A tyrosine sits in a surface loop, just past a glycine and a threonine, with a broad ring and a hydroxyl to offer. It belongs to our target, a DUF1653 domain-containing protein from Veillonellaceae. Every structure and binding outcome here is a computational estimate, and none has been measured.

The target sequence: MKLQKNIRGENMEREMPKAGEVWRHFKGNCYLIIAAARHTETGEMYVVYKALYGTYEDYLRPLDMFMSEVDRVKYPDVKQKYRFEKTEKEE

The starting antibody Fv: VH: QVQLVQSGAEVKKPGASVKVSCKASGYTFTDSSIHWVRQAPGQGLEWMGYIKPDNGNTKYAQNFQDRVTMTRDTSISTAYMELSRLRSDDTAVYYCARGPNKMSSKGLKIYWGQGTTVTVSS VL: DIVMSQSPSSLSASVGDRVTITCKSSQSSYLSPLLSLLIAWYQQKPGKSPKLLIYWGSIRASGVPDRFSGSGSGTDFTLTISSLQPEDFATYYCQQGFNNHTFGQGTKLEIK

Computed backbone of the complex, before any changes:
């Protein structure tokens, strides 16, 4: 898996999402990780995750995008560094 | 204040259809799913399906797949459930409910309509 | 659809009793550990809409007394009321959200 940053020895790569973990989107919504899988044609890694709200629907996103940082130009006041961050089991 | 207000009681004959409305207020209607749940007299809760108001996508429980249609009108923040080919065992209270909120970091809430009694009798 | 089987169907108990209601999922697969986070418990009194008690398997909804607790894993889930109060006599339902949103058939809790 490529590091999130281009070439930086200081990149503190986060662990890949694992099935059963709960991750929080920077807008506050929580998601249950179902799987990480490789696309057979392109080799690209994807994360399958389920909303823990609404209809509990499943979603798919490239791993790089799932693990990416919040766009600070668009969302300058968001405290969360990454678009999705693993939660500790809360309450 | 989130509120779901349903249409009034209906009396129908077997073979007819019924359409129940659910008007939402106090939140952005397209941000949350609407679920439909019914309860026959003296019986348990039965999930019928949901609609996503933003795109109109639905999912129906298998037992209702052939007879239920869920729709919405975003201009008036209203969801609809229509059940066709009514039978006497469709007599029940029909509820709409807003699914768990997107802001789960503040705790989940589920808001229910007051229920609509549908009576199917010959 | 996933079937949720509740037991008992009815229960007679006294104020102060500890009560346990169980719910079993027909889903038994490598995905069963994920199901626990998709379990909710509801309370319903006659003539009223259901009230959410527990979500994500074990988290109490706002305003729910701490005598209510949810637990379980795999296919087996429980709701426990540690010391029954007069206002707890009601019908209780589990619900799963894994692929559909099916309810258990309910457990009616009556005063002895």

HC and LC mark the antibody's heavy and light chains, and unprefixed residues are the target's. Numbering runs sequentially along each chain. Each variant is built on the best design so far, called the template. The starting template has no reliably predicted pose, so its contacts are unknown.

Q: What does LC I59R, trading isoleucine for arginine in CDR-L2, do?

A: Predicted binding is about the same, and the swap is dropped. The arginine only grazes E88, K89 and E90, forming no salt bridge with this acidic tail.

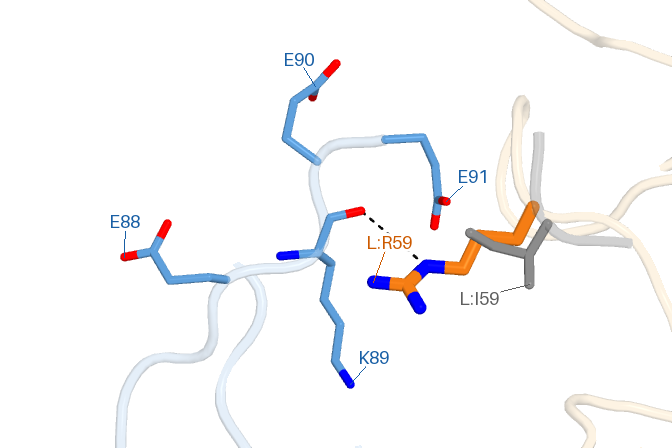
LC I59R beside target E88, K89, E90 and E91, with the old side chain gray, the new one orange and target residues blue. Each close-up shows one of several predicted models, with close polar atoms joined by dashes; a bond that most other predictions lack is treated as absent in the text.

Q: How about HC S33H, which replaces a small CDR-H1 serine with histidine?

A: Predicted binding is weaker, so serine stays. The pose remains uncertain, leaving no contacts to explain the loss.

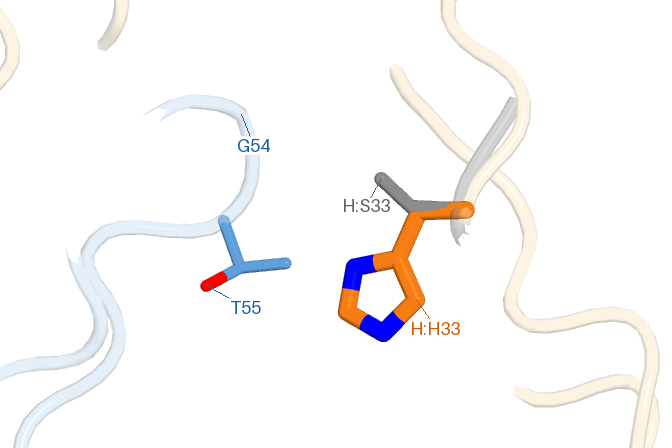
HC S33H near target G54 and T55, with the old binder laid onto the new pose.

Q: What if HC Y50D exchanges a CDR-H2 ring for a short acid?

A: The prediction hardly moves, and the template stands. The aspartate rests against T55, to no evident advantage.

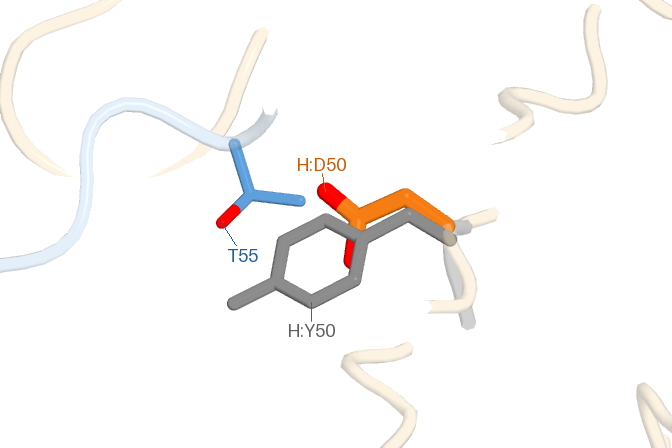
HC Y50D next to target T55.

Q: What comes of pairing HC P100S in CDR-H3 with LC H101N in CDR-L3?

A: Predicted binding is essentially unchanged, and neither swap is kept. Removing proline can loosen a loop, but no dependable pose emerges to show any effect.

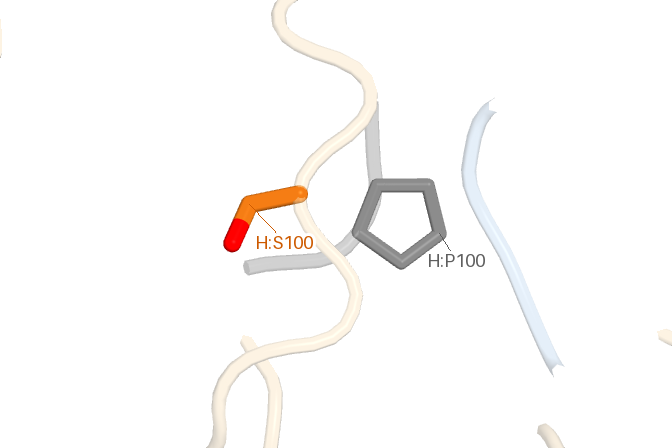
HC P100S, with the old binder laid onto the new pose and no target residue close enough to draw.

Q: How does HC K52N, removing a positive charge from CDR-H2, fare?

A: It weakens predicted binding, so lysine remains. The charge may be useful, though without a settled pose that is a guess.

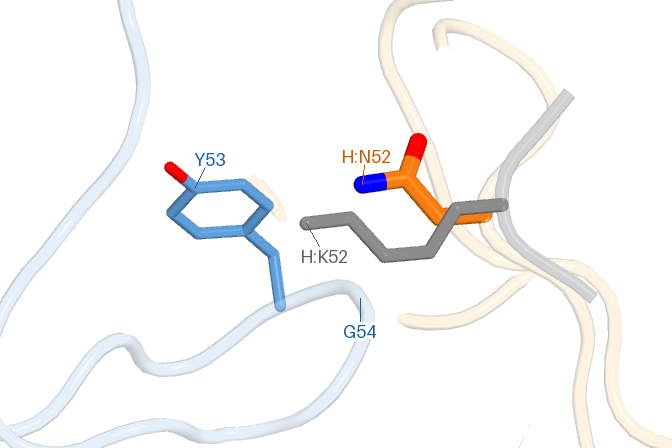
HC K52N near target Y53 and G54, with the old binder laid onto the new pose.

Q: What about more bulk, with HC S33L in CDR-H1 and LC F98W in CDR-L3?

A: Modelled binding stays level, and both are set aside. Neither side chain can be placed on the target with confidence.

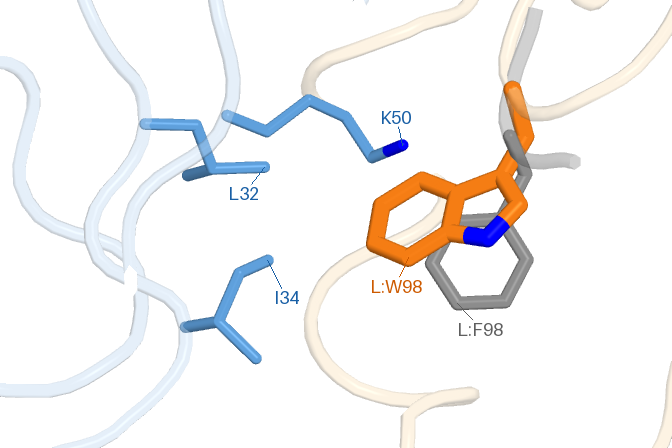
LC F98W near target L32, I34 and K50.

Q: And less bulk, with LC L37G and LC L38V in CDR-L1?

A: Predicted binding is again similar, so both leucines stay. The glycine brushes L32 and L52, while the valine leans on Y56, our loop tyrosine.

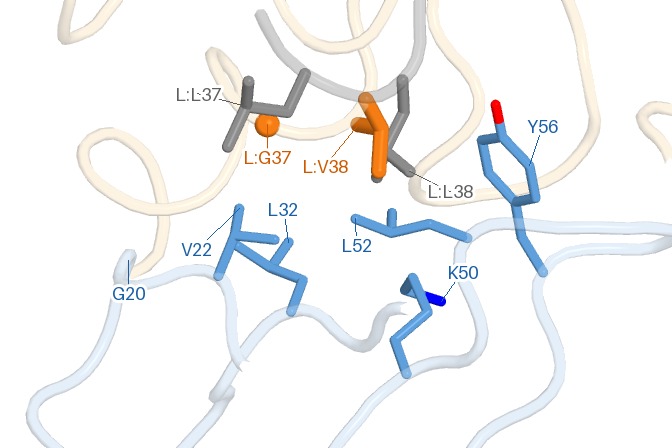
LC L37G and LC L38V among target G20, V22, L32, K50, L52 and Y56.

Q: What happens when LC G97S gives a CDR-L3 glycine a small side chain?

A: Predicted binding is stronger, and this variant becomes the template. It has a defined pose, with the serine against Y56. That contact may help, and so may serine's less flexible backbone.

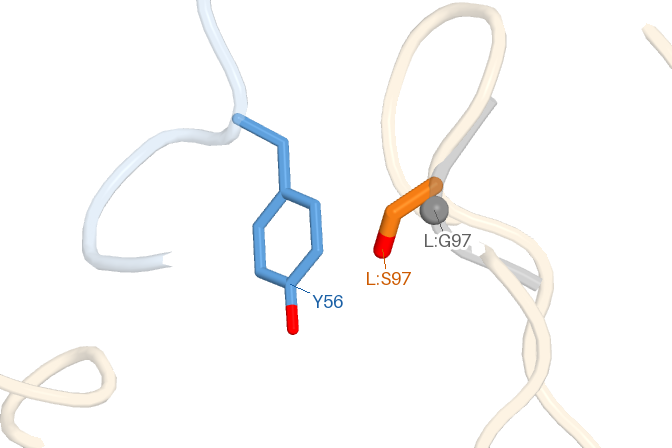
LC G97S beside target Y56.

Q: LC L38 lies against L32, K50 and Y56 in this template. What does LC L38K do?

A: Predicted binding is far weaker, so leucine is retained. The variant no longer has a trustworthy pose. Probably a charge is costly on this greasy patch, especially a positive one beside K50.

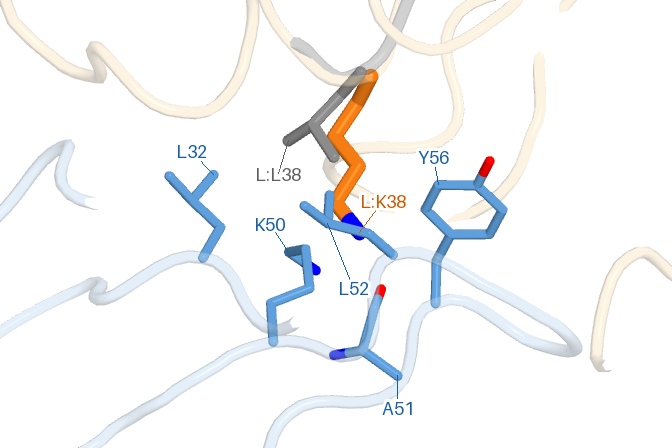
LC L38K near target L32, K50, L52 and Y56, with the variant laid onto the earlier design's pose.

Q: Its neighbor LC L37 only skims G20, V22, L32 and L52. How does LC L37W compare?

A: The swap strengthens predicted binding and joins the template. Tryptophan settles against V22, L32, L52 and K89, and the backbone of LC W56 gains a hydrogen bond to K89. A large aromatic side chain seems to reach a hydrophobic surface that leucine scarcely meets.

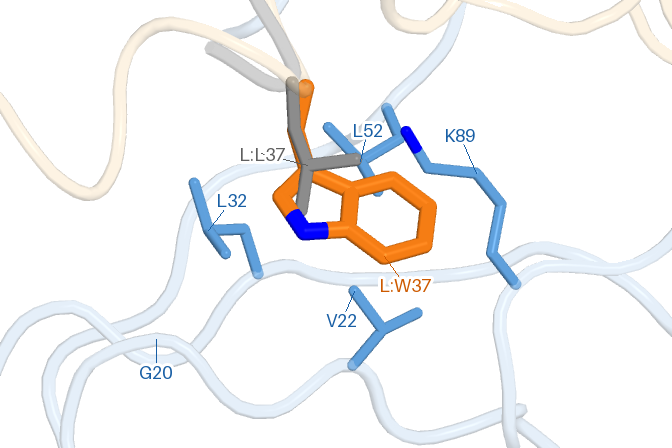
LC L37W with target G20, V22, L32, L52 and K89.

Q: In CDR-H3, HC G99 grazes G54 and HC M103 makes no lasting contact. What follows from HC G99I with HC M103N?

A: Binding is predicted to be stronger, and both swaps carry forward. The isoleucine presses on G54. The asparagine's side chain hydrogen bonds to the backbones of C30 and L52, while its own backbone bonds to N29.

Nearby, HC N101 gains a backbone hydrogen bond to N29 and contact with Y53, and HC S33 meets G54. Packing is lost between HC P100 and Y56, and between LC H101 and T55. An amide plausibly suits exposed backbone better than methionine does, and G54 leaves room for isoleucine, but neither swap can be credited alone.

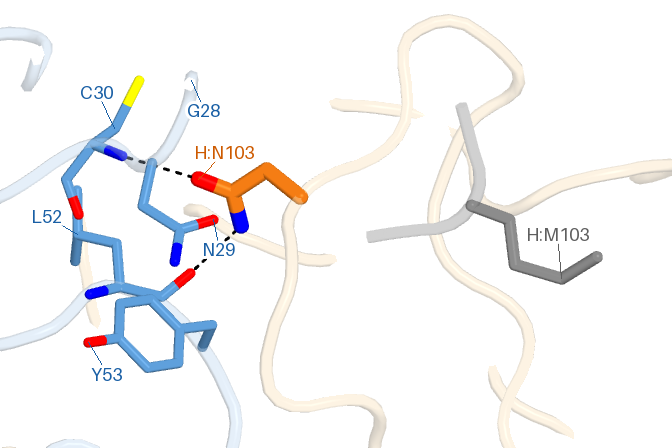
HC M103N among target G28, N29, C30, L52 and Y53, with the old binder laid onto the new pose.

Q: LC R60 in CDR-L2 forms a salt bridge with E91. What is the effect of LC R60L?

A: Predicted binding holds steady, and the template keeps arginine. Leucine finds no stable contact, suggesting that the bridge adds little, perhaps because E91 ends the chain and is likely mobile.

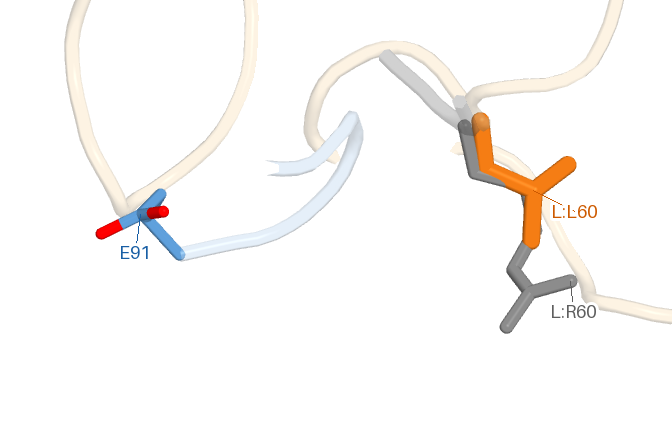
LC R60L near target E91.

Q: LC W56 in CDR-L2 covers C30 and L52, hydrogen bonds to the L52 backbone, and bonds to K89 through its own backbone. What about LC W56L?

A: Predicted binding comes out weaker, so tryptophan stays. Leucine retains only the packing against L52. Elsewhere, LC W37 loses L52 and HC N103 picks up Y53. The likely problem is that leucine offers neither the indole's broad face nor its hydrogen bond donor.

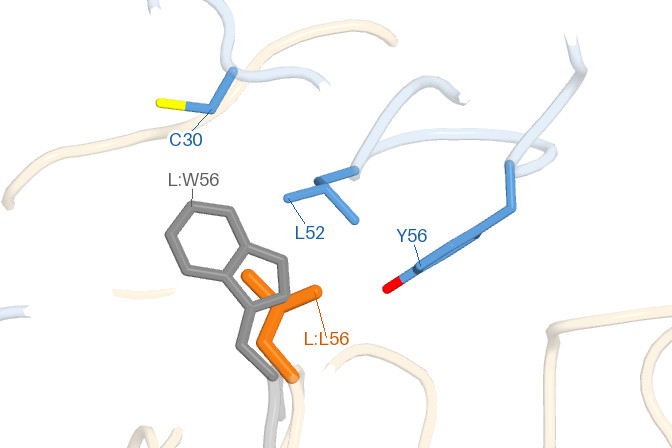
LC W56L with target C30, L52 and Y56.

Q: LC L38 contacts L32, K50 and Y56, while LC S58 in CDR-L2 just brushes K89. What do LC L38F and LC S58Y do together?

A: The pair gives weaker predicted binding and is discarded. Phenylalanine keeps leucine's partners and adds L52, while tyrosine only skims E90. New packing joins HC N103 to Y53, LC F98 to K50 and LC H101 to T55.

However, HC S33 loses G54, HC H35 loses its hydrogen bond to the G54 backbone, and HC K52 loses T55. Added bulk may shift the heavy chain off that loop, though either swap could be responsible.

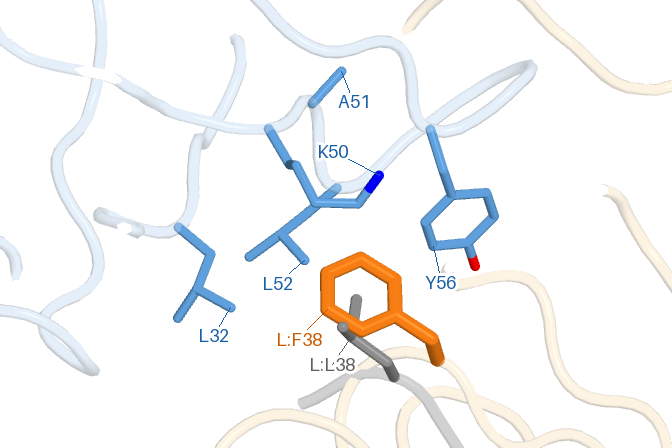
LC L38F among target L32, K50, A51, L52 and Y56.

Q: HC Y50 rests on T55, and LC R60 pairs with E91. How do HC Y50N and LC R60E fare?

A: There is little change in predicted binding, and the template stands. Asparagine still meets T55, while glutamate has no steady partner. HC K102 gains a hydrogen bond to the K27 backbone, as HC K52 stops packing against E57 and LC W37 against L52. Both swapped positions appear tolerant, in line with earlier variants.

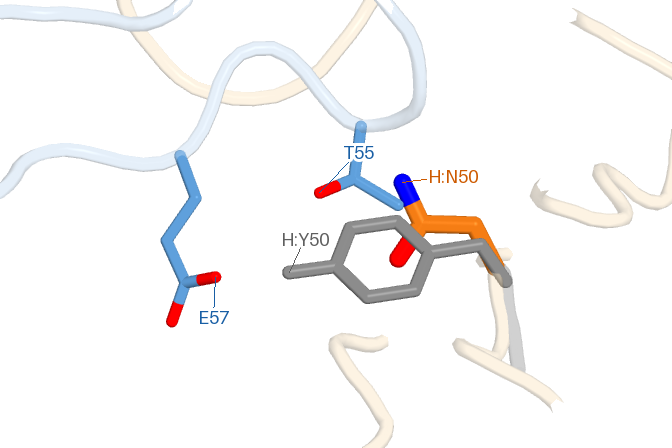
HC Y50N near target T55 and E57.

Q: LC W37 spans V22, L32, L52 and K89. What happens with LC W37Y?

A: Predicted binding is comparable, and tryptophan remains. Tyrosine packs against V22 alone. An aromatic ring reaching V22 may be enough, but the contacts do not fully explain why losing the rest costs so little.

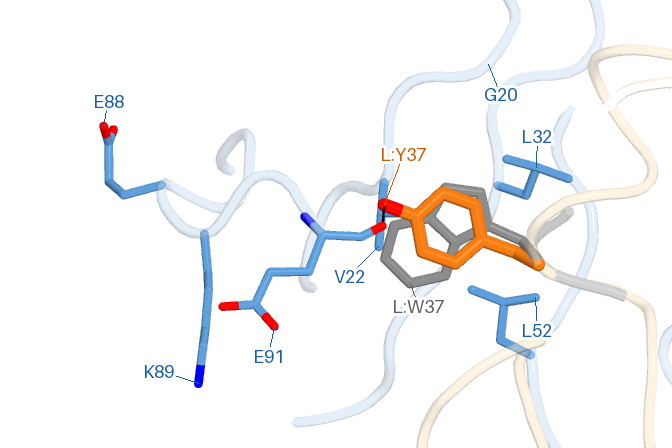
LC W37Y with target residues including V22, L32, L52 and K89.

The best design overall carries LC G97S, LC L37W, HC G99I and HC M103N, and its predicted binding is far stronger than the start's, with a confidently modelled interface.

Its sequence: VH: QVQLVQSGAEVKKPGASVKVSCKASGYTFTDSSIHWVRQAPGQGLEWMGYIKPDNGNTKYAQNFQDRVTMTRDTSISTAYMELSRLRSDDTAVYYCARIPNKNSSKGLKIYWGQGTTVTVSS VL: DIVMSQSPSSLSASVGDRVTITCKSSQSSYLSPLLSWLIAWYQQKPGKSPKLLIYWGSIRASGVPDRFSGSGSGTDFTLTISSLQPEDFATYYCQQSFNNHTFGQGTKLEIK

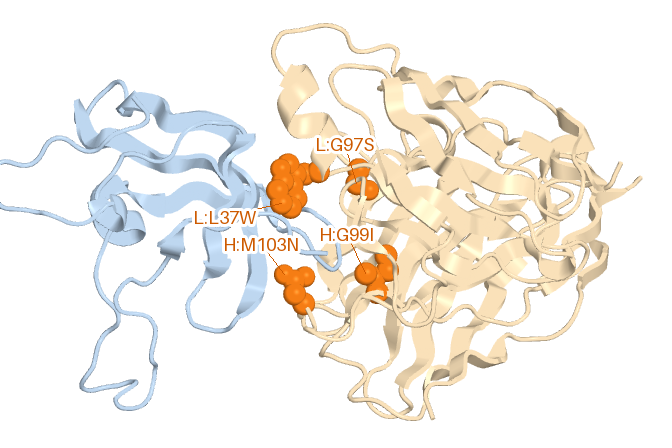
The final complex, with the target pale blue, the binder pale orange and side chains that differ from the start as orange spheres.

What does this target want from a binder? Across its hydrophobic patch, the predictions favor an aromatic ring at LC 37 reaching V22, leucine at LC 38 against L32, K50 and Y56, and tryptophan at LC 56 covering C30 and L52 while bonding to backbone.

Around the loop from L52 to Y56, they favor close packing and hydrogen bonds: a small serine at LC 97 against Y56, and the combination of isoleucine at HC 99 over G54 with asparagine at HC 103 bonding to C30 and L52. HC S33 and HC H35 also hold G54, and HC K52 forms a salt bridge with E57.

The predictions argue against lysine at LC 38, leucine at LC 56, and enlarging LC 38 and LC 58 together. Histidine at HC 33 and asparagine at HC 52 are also disfavored, at least in the starting design. The ring at HC 50 and the salt bridge from LC 60 to the target's tail appear optional.